The target is the Halobacterial output domain-containing protein from an unclassified Weaselvirus.

Target sequence: MYSIVWNHNNSPEDSLDSSGYATVEDAVRELGEIAAQQVRDSTVTDLEYHTHNVTIGVLSITNETGRAVFRIVREDRNND

Starting binder sequence: MSEELSELERFIKFLSREEGNPEFASIFREMFFILYAIKEKKLREKVIELFKKQLRKFGFSEKKIERIVSLLKEFAQ

This is the structural model for those sequences.
Amino acid sequence: MYSIVWNHNNSPEDSLDSSGYATVEDAVRELGEIAAQQVRDSTVTDLEYHTHNVTIGVLSITNETGRAVFRIVREDRNND
Amino acid sequence: MSEELSELERFIKFLSREEGNPEFASIFREMFFILYAIKEKKLREKVIELFKKQLRKFGFSEKKIERIVSLLKEFAQ
Repeated sequence: MYSIVWNHNNSPEDSLDSSGYATVEDAVRELGEIAAQQVRDSTVTDLEYHTHNVTIGVLSITNETGRAVFRIVREDRNND
Repeated sequence: MSEELSELERFIKFLSREEGNPEFASIFREMFFILYAIKEKKLREKVIELFKKQLRKFGFSEKKIERIVSLLKEFAQ
């Protein structure tokens, strides 16, 4: 199971955006919808997606309110 | 099989021959999903320019960028 967490303007802790994705691909598709909605609802000036060390994925979006970073994370038990 | 998933598979197949790096396949897949979710012509053009900016950061040539973008537009329409 996978979740999407996010952070705005490098706040000390990430917030939960959504959870319950059976596969990483389901979460990746949702990141696409999140990006599309931000493009519709704001003035996006930077939009990047990347992976690191075979990690799942990170979407960063910059608009007039600052920079939001969304991460796909594995729901790995104990600290759900 | 849904039309979205079929077109995505075709897009990734075309690009994987030219790029041997699996990380780029993941990035191109996400670019496809973002573009597929946006049907508004002006917004699609804006998103395409944002994608070109990222591809330049990865060091792709302008010719290769135009080919990637052309395939994206074709398969995500």

Every structure and binding outcome here is a computed prediction, not a measurement.

## Trial 1: I38L

If I38L is applied to the binder, predicted binding goes up. In the loop after the binder's second helix, Ile38 rests against the target's Ala36 and Val39. Leucine keeps both contacts and adds the target's Arg40, perhaps because branching farther from the backbone suits this stretch of helix. This variant becomes the working design.

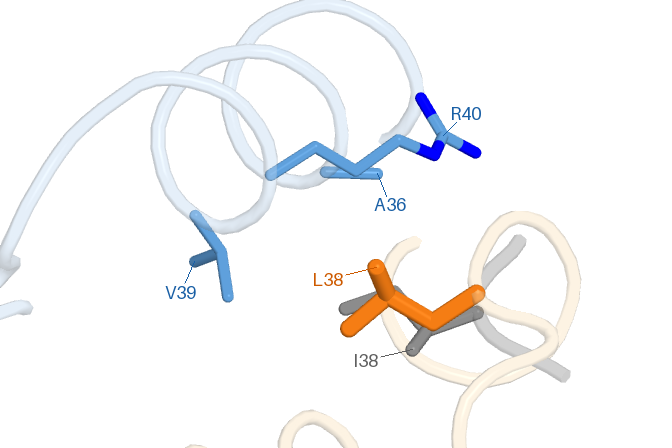
I38L beside the target's Ala36, Val39 and Arg40, with the old side chain gray, the new one orange and target residues blue. Here and below, any dashes link polar atoms that lie close in one sampled model; the text counts only contacts that most of the models share.

## Trial 2: S26L

The modelled grip of the S26L variant neither tightens nor loosens. Ser26, in the binder's second helix, only grazes the target's Tyr49 and Thr51, while leucine finds a greasy partner in the target's Val24. Losses elsewhere, including binder Glu23's hydrogen bond to the target, may offset that gain. The working design is unchanged.

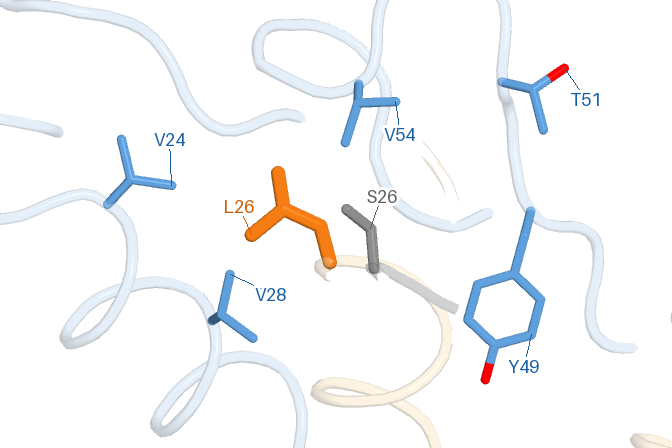
S26L with the target's Val24, Val28, Tyr49, Thr51 and Val54.

## Trial 3: L43V

L43V is expected to leave the binder holding on far less tightly. Leu43, in the binder's third helix, spans the target's Val39 and Arg40. The shorter valine reaches only Val39, and the binder's Leu38 loses both partners too, suggesting that the two leucines support each other. Leu43 stays.

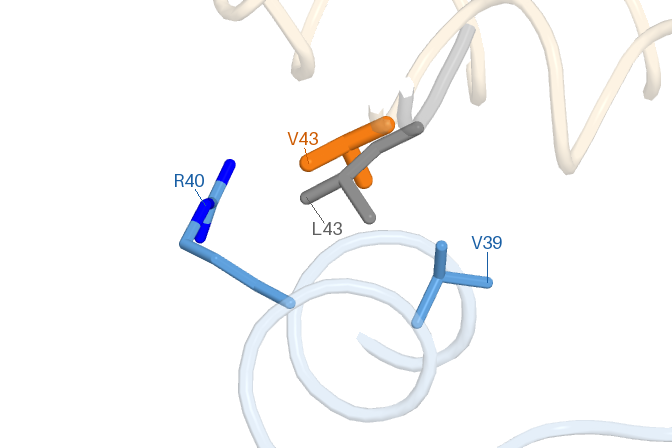
L43V next to the target's Val39 and Arg40.

## Trial 4: I34Q, L43K, L50M

Together, I34Q, L43K and L50M bring a large predicted loss. The original side chains are all hydrophobic, with binder Ile34 lying against the target's Gly32, Ala35 and Leu47. Putting polar glutamine and charged lysine into such packing is plausibly costly, but the variant has no reliable pose, and no single substitution can be blamed. All are dropped.

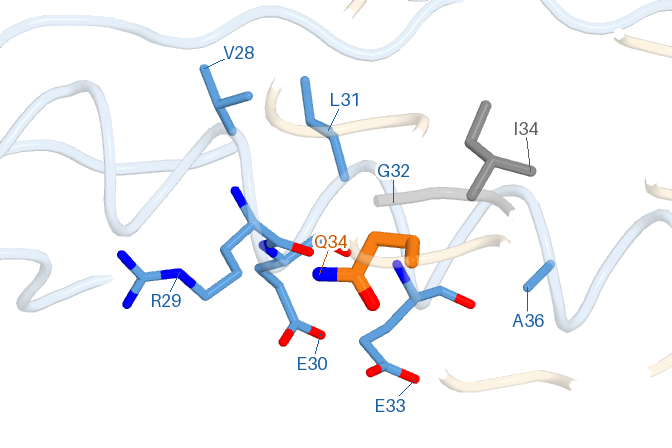
I34Q laid onto the earlier design's pose, near the target's Leu31, Gly32, Glu33 and Ala36.

## Trial 5: E9K, E30N, F33Y

The combined E9K, E30N and F33Y change helps predicted binding. In the binder's second helix, Tyr33 keeps phenylalanine's packing against the target's Val28 and Arg29 and adds a hydrogen bond to the target's Glu25. Binder Asn30 retains the target's Tyr49 but gives up glutamate's contacts with Leu31 and the Gly32 backbone. Binder position 9 has no steady contact either way.

Removing two negative charges may suit this acidic target, as may the new hydroxyl, though the effects cannot be separated. All three join the working design.

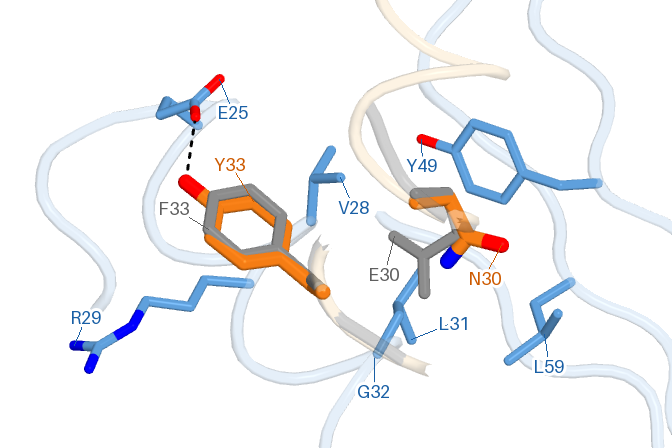
E30N and F33Y with the target's Glu25, Val28, Arg29, Leu31, Gly32 and Tyr49.

## Trial 6: A37G, L50I, V69I

The set A37G, L50I and V69I is predicted to be detrimental to binding. Binder Gly37 keeps alanine's backbone hydrogen bond to the target's Arg40, although glycine tends to weaken a helix. Binder Ile50 shifts along the target's strand, trading Val44 for Asp46, while position 69 makes no steady contact. The binder's Lys53 and Lys57 both lose salt bridges to the target's Asp46, which may contribute. None is kept.

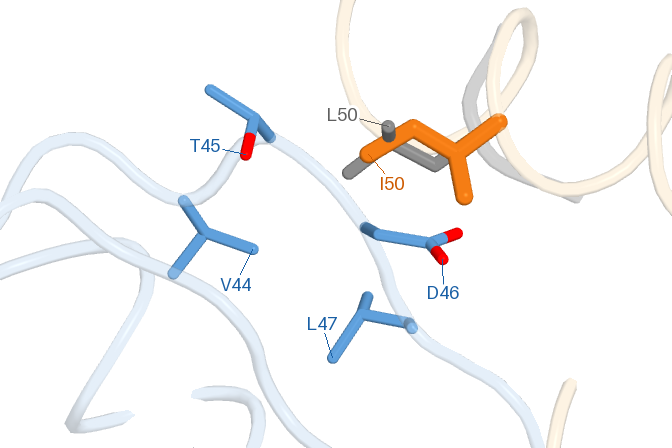
L50I along the target's Val44, Thr45, Asp46 and Leu47.

## Trial 7: S26L, A37G, L50I

With S26L, A37G and L50I applied, predicted binding goes down. Binder Leu26 swaps serine's hydrogen bond to the target's Tyr49 for packing against Val24 and Val54. Binder Ile50 loses the target's Val44 and Thr45, and the bridge from binder Lys57 to target Asp46 breaks again. A37G and L50I are shared with the previous trial, making them the likely problem, singly or together. The working design stands.

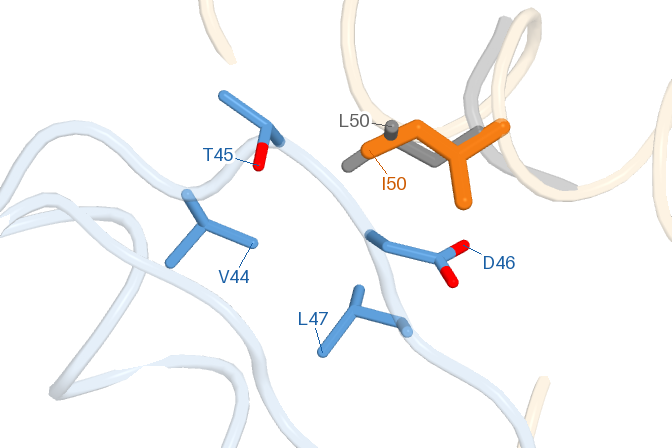
L50I with the target's Val44, Thr45, Asp46 and Leu47.

## Trial 8: L43Y

The predicted grip of the L43Y variant loosens. Tyrosine touches the target's Val39 and Arg40 just as leucine does, so local contacts do not explain the result. Farther off, binder Glu4 loses its salt bridge to the target's Arg29, and binder Ser26 its hydrogen bond to the target's Tyr49. With both a smaller and a larger side chain faring worse, leucine seems to be the size that fits, and it stays.

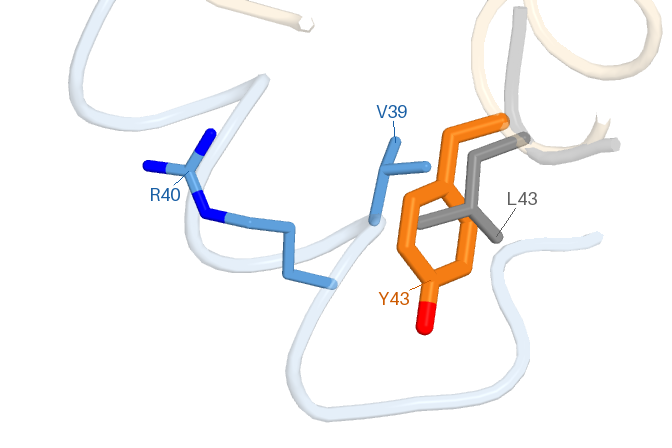
L43Y beside the target's Val39 and Arg40.

## Trial 9: R10K, I12L, S26L

R10K, I12L and S26L are expected to leave the binder holding on more tightly. Positions 10 and 12, in the binder's first helix, have no steady target contact before or after. Binder Leu26 gives up serine's hydrogen bond and settles against the target's Val24 and Ile56. The binder also gains contacts from Asn30 and Met31 to the target's Tyr49, and from Phe51 to the target's Leu47.

Because S26L alone was neutral in an earlier design, any benefit from it probably depends on the surrounding sequence. All three enter the working design.

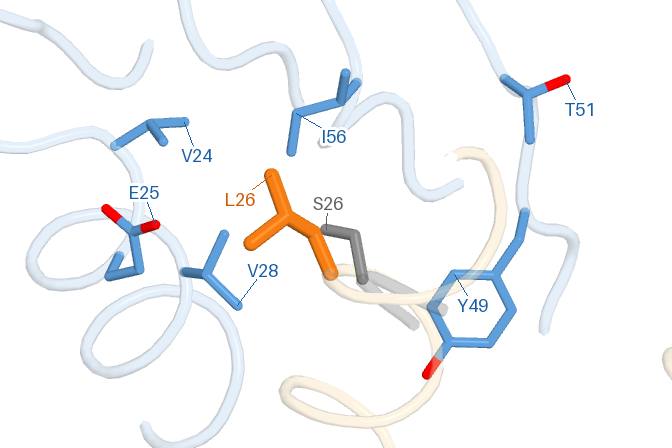
S26L among the target's Val24, Glu25, Val28, Tyr49, Thr51 and Ile56.

## Trial 10: E23Q

E23Q makes no real difference to predicted binding. Glu23, early in the binder's second helix, hydrogen-bonds to the target's Thr51, whereas glutamine leans against the target's Val54. That bond therefore looks dispensable. The working design keeps Glu23.

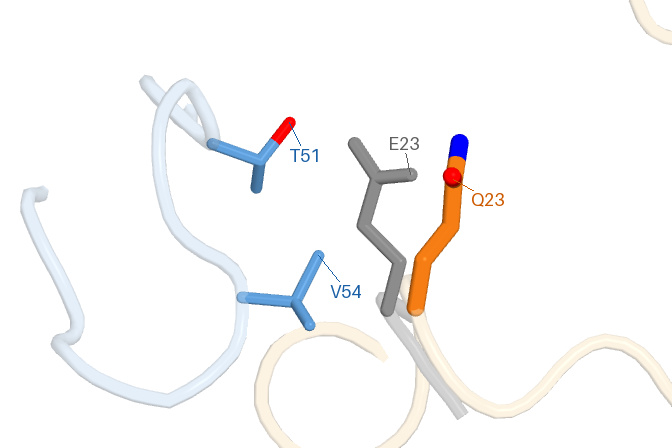
E23Q near the target's Thr51 and Val54.

## Trial 11: E23D, R29S, K53R

The E23D, R29S and K53R change hurts predicted binding. Binder Asp23 moves its hydrogen bond from the target's Thr51 to the His52 backbone. Binder Ser29 replaces arginine's packing against the target's Glu25 with a hydrogen bond. Binder Arg53 keeps the salt bridge to the target's Asp46 and adds a bond to the Thr45 backbone.

These extra bonds may not repay losing a positive charge near Glu25, or the contact between binder Phe51 and target Leu47. The set is discarded.

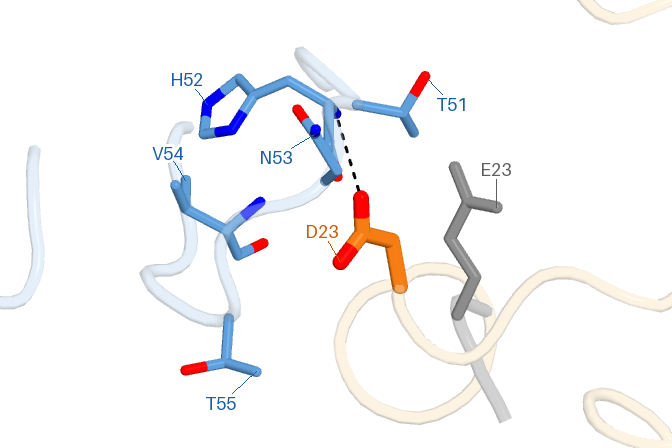
E23D with the target's Thr51, His52, Asn53, Val54 and Thr55.

## Trial 12: V47F

For binding to the target, V47F is predicted to be severely detrimental. Val47, in the binder's third helix, touches the target's Val39. Phenylalanine also reaches the target's Leu47, but the binder's Leu50 and Phe51 both lose that residue. The ring seems to crowd out its neighbours, so valine stays.

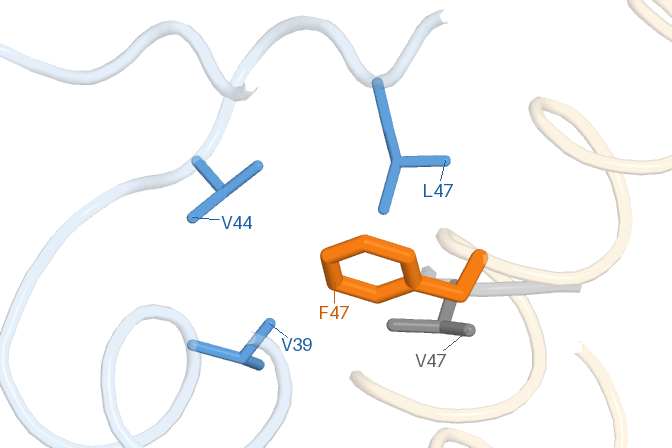
V47F among the target's Val39, Val44 and Leu47.

## Trial 13: E23A, L38Q, F51P

If E23A, L38Q and F51P are applied, predicted binding falls steeply. No trustworthy pose emerges, so the reasons are conjecture. Alanine removes the side chain that bonds to the target's Thr51, and glutamine brings a polar group to the target's Ala36 and Val39. Proline removes a ring from the target's Leu47 and probably disrupts the binder's third helix. None is carried forward.

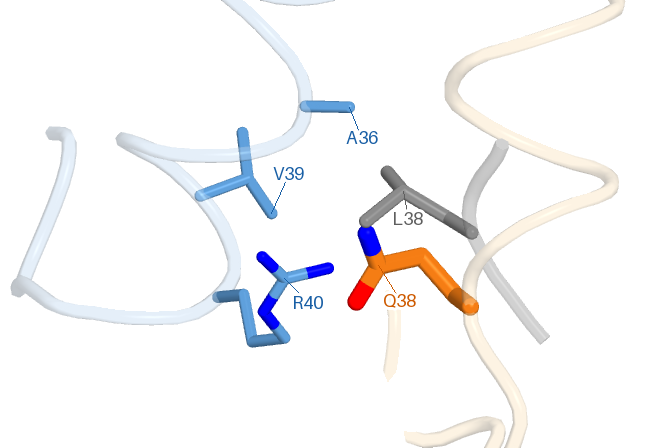
L38Q with the target's Ala36, Val39 and Arg40.

## Trial 14: Q54E

The computed grip of the Q54E variant holds steady. In the binder's third helix, both side chains lie against the target's Glu48 and Tyr49 and hydrogen-bond to the Tyr49 backbone. Their similar shape appears to matter more than the added charge. Gln54 remains.

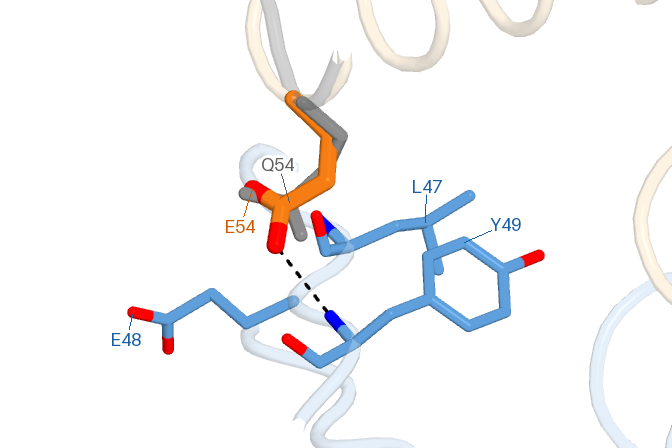
Q54E beside the target's Leu47, Glu48 and Tyr49.

## Trial 15: K46V

K46V is expected to leave the binder holding on about as tightly. Lys46, in the binder's third helix, hydrogen-bonds to the backbone of the target's Val44, which valine merely brushes. That bond seems to add little. The substitution is not adopted.

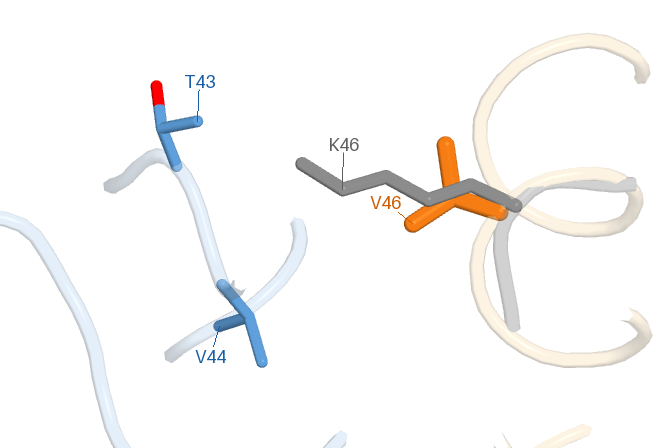
K46V near the target's Thr43 and Val44.

## Trial 16: K46W

K46W has no clear consequence for predicted binding. Tryptophan keeps the hydrogen bond to the target's Val44 backbone, and its large ring gains no other contact. This position evidently tolerates very different side chains. The working design retains Lys46.

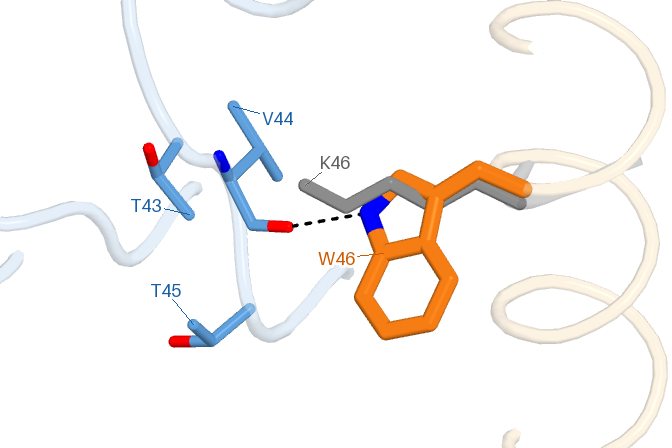
K46W with the target's Thr43, Val44 and Thr45.

## Trial 17: E4Q, E23P, N30D

The E4Q, E23P and N30D change badly hurts predicted binding. Binder Gln4 loses glutamate's salt bridge to the target's Arg29, and binder Pro23 touches the target's Thr51 without hydrogen-bonding to it. Binder Asp30 loses asparagine's bonds to the target's Tyr49 and Val28 backbone. Aspartate cannot donate a hydrogen bond to a backbone carbonyl, which makes it a suspect, though it is not tested alone. All three are dropped.

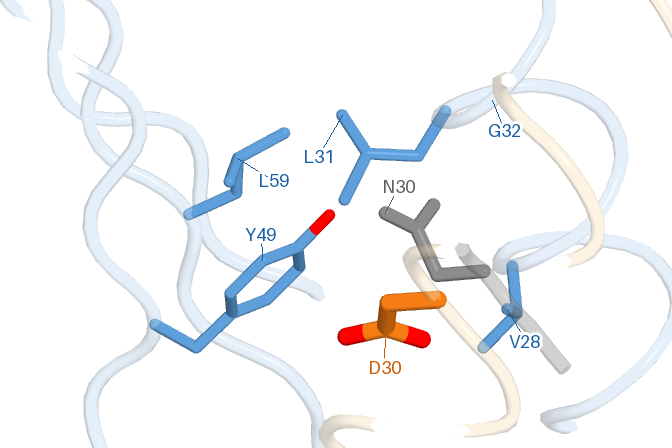
N30D among the target's Val28, Leu31, Gly32, Tyr49 and Leu59.

## What this target wants

The best design comes from trial 9 and carries E9K, R10K, I12L, S26L, E30N, F33Y and I38L. Its interface is modelled with confidence, and its predicted binding is far better than the starting binder's.

Final sequence: MSEELSELKKFLKFLSREEGNPEFALIFRNMFYILYALKEKKLREKVIELFKKQLRKFGFSEKKIERIVSLLKEFAQ

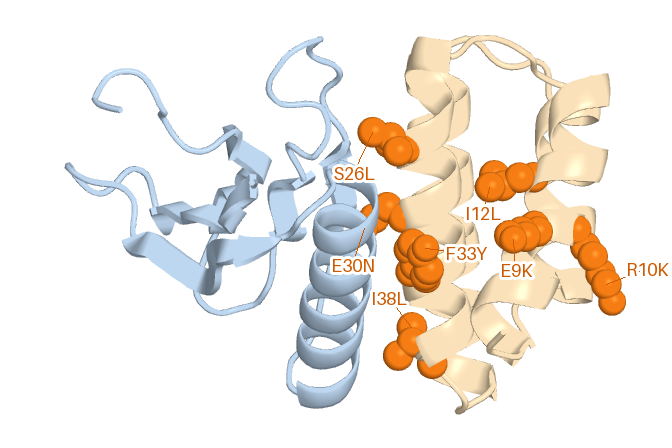
The whole final complex, with the target pale blue, the binder pale orange and side chains that differ from the start as orange spheres.

The predictions favor closely fitted hydrophobic side chains from the binder's second and third helices and the loop between them. The clearest preferences surround the target's Val39: leucine at binder positions 38 and 43, and compact valine at 47. The best design also sets Leu50 and Phe51 against the target's Leu47, Ile34 against its Gly32 and Ala35, Tyr33 against its Val28 and Arg29, and Leu26 against its Val24 and Ile56.

The favored polar residues, supported only by grouped substitutions, are binder Asn30 at the target's Tyr49, binder Lys53 and Lys57 facing the target's Asp46 and Glu48, and binder Glu4 facing the target's Arg29. Binder position 46 is permissive, and 23 and 54 accept either glutamate or glutamine.

The predictions argue against valine or tyrosine at binder position 43, phenylalanine at 47, and the pairing of Gly37 with Ile50. More tentatively, they discourage polar residues in the hydrophobic patch, aspartate at 30 and proline within the third helix.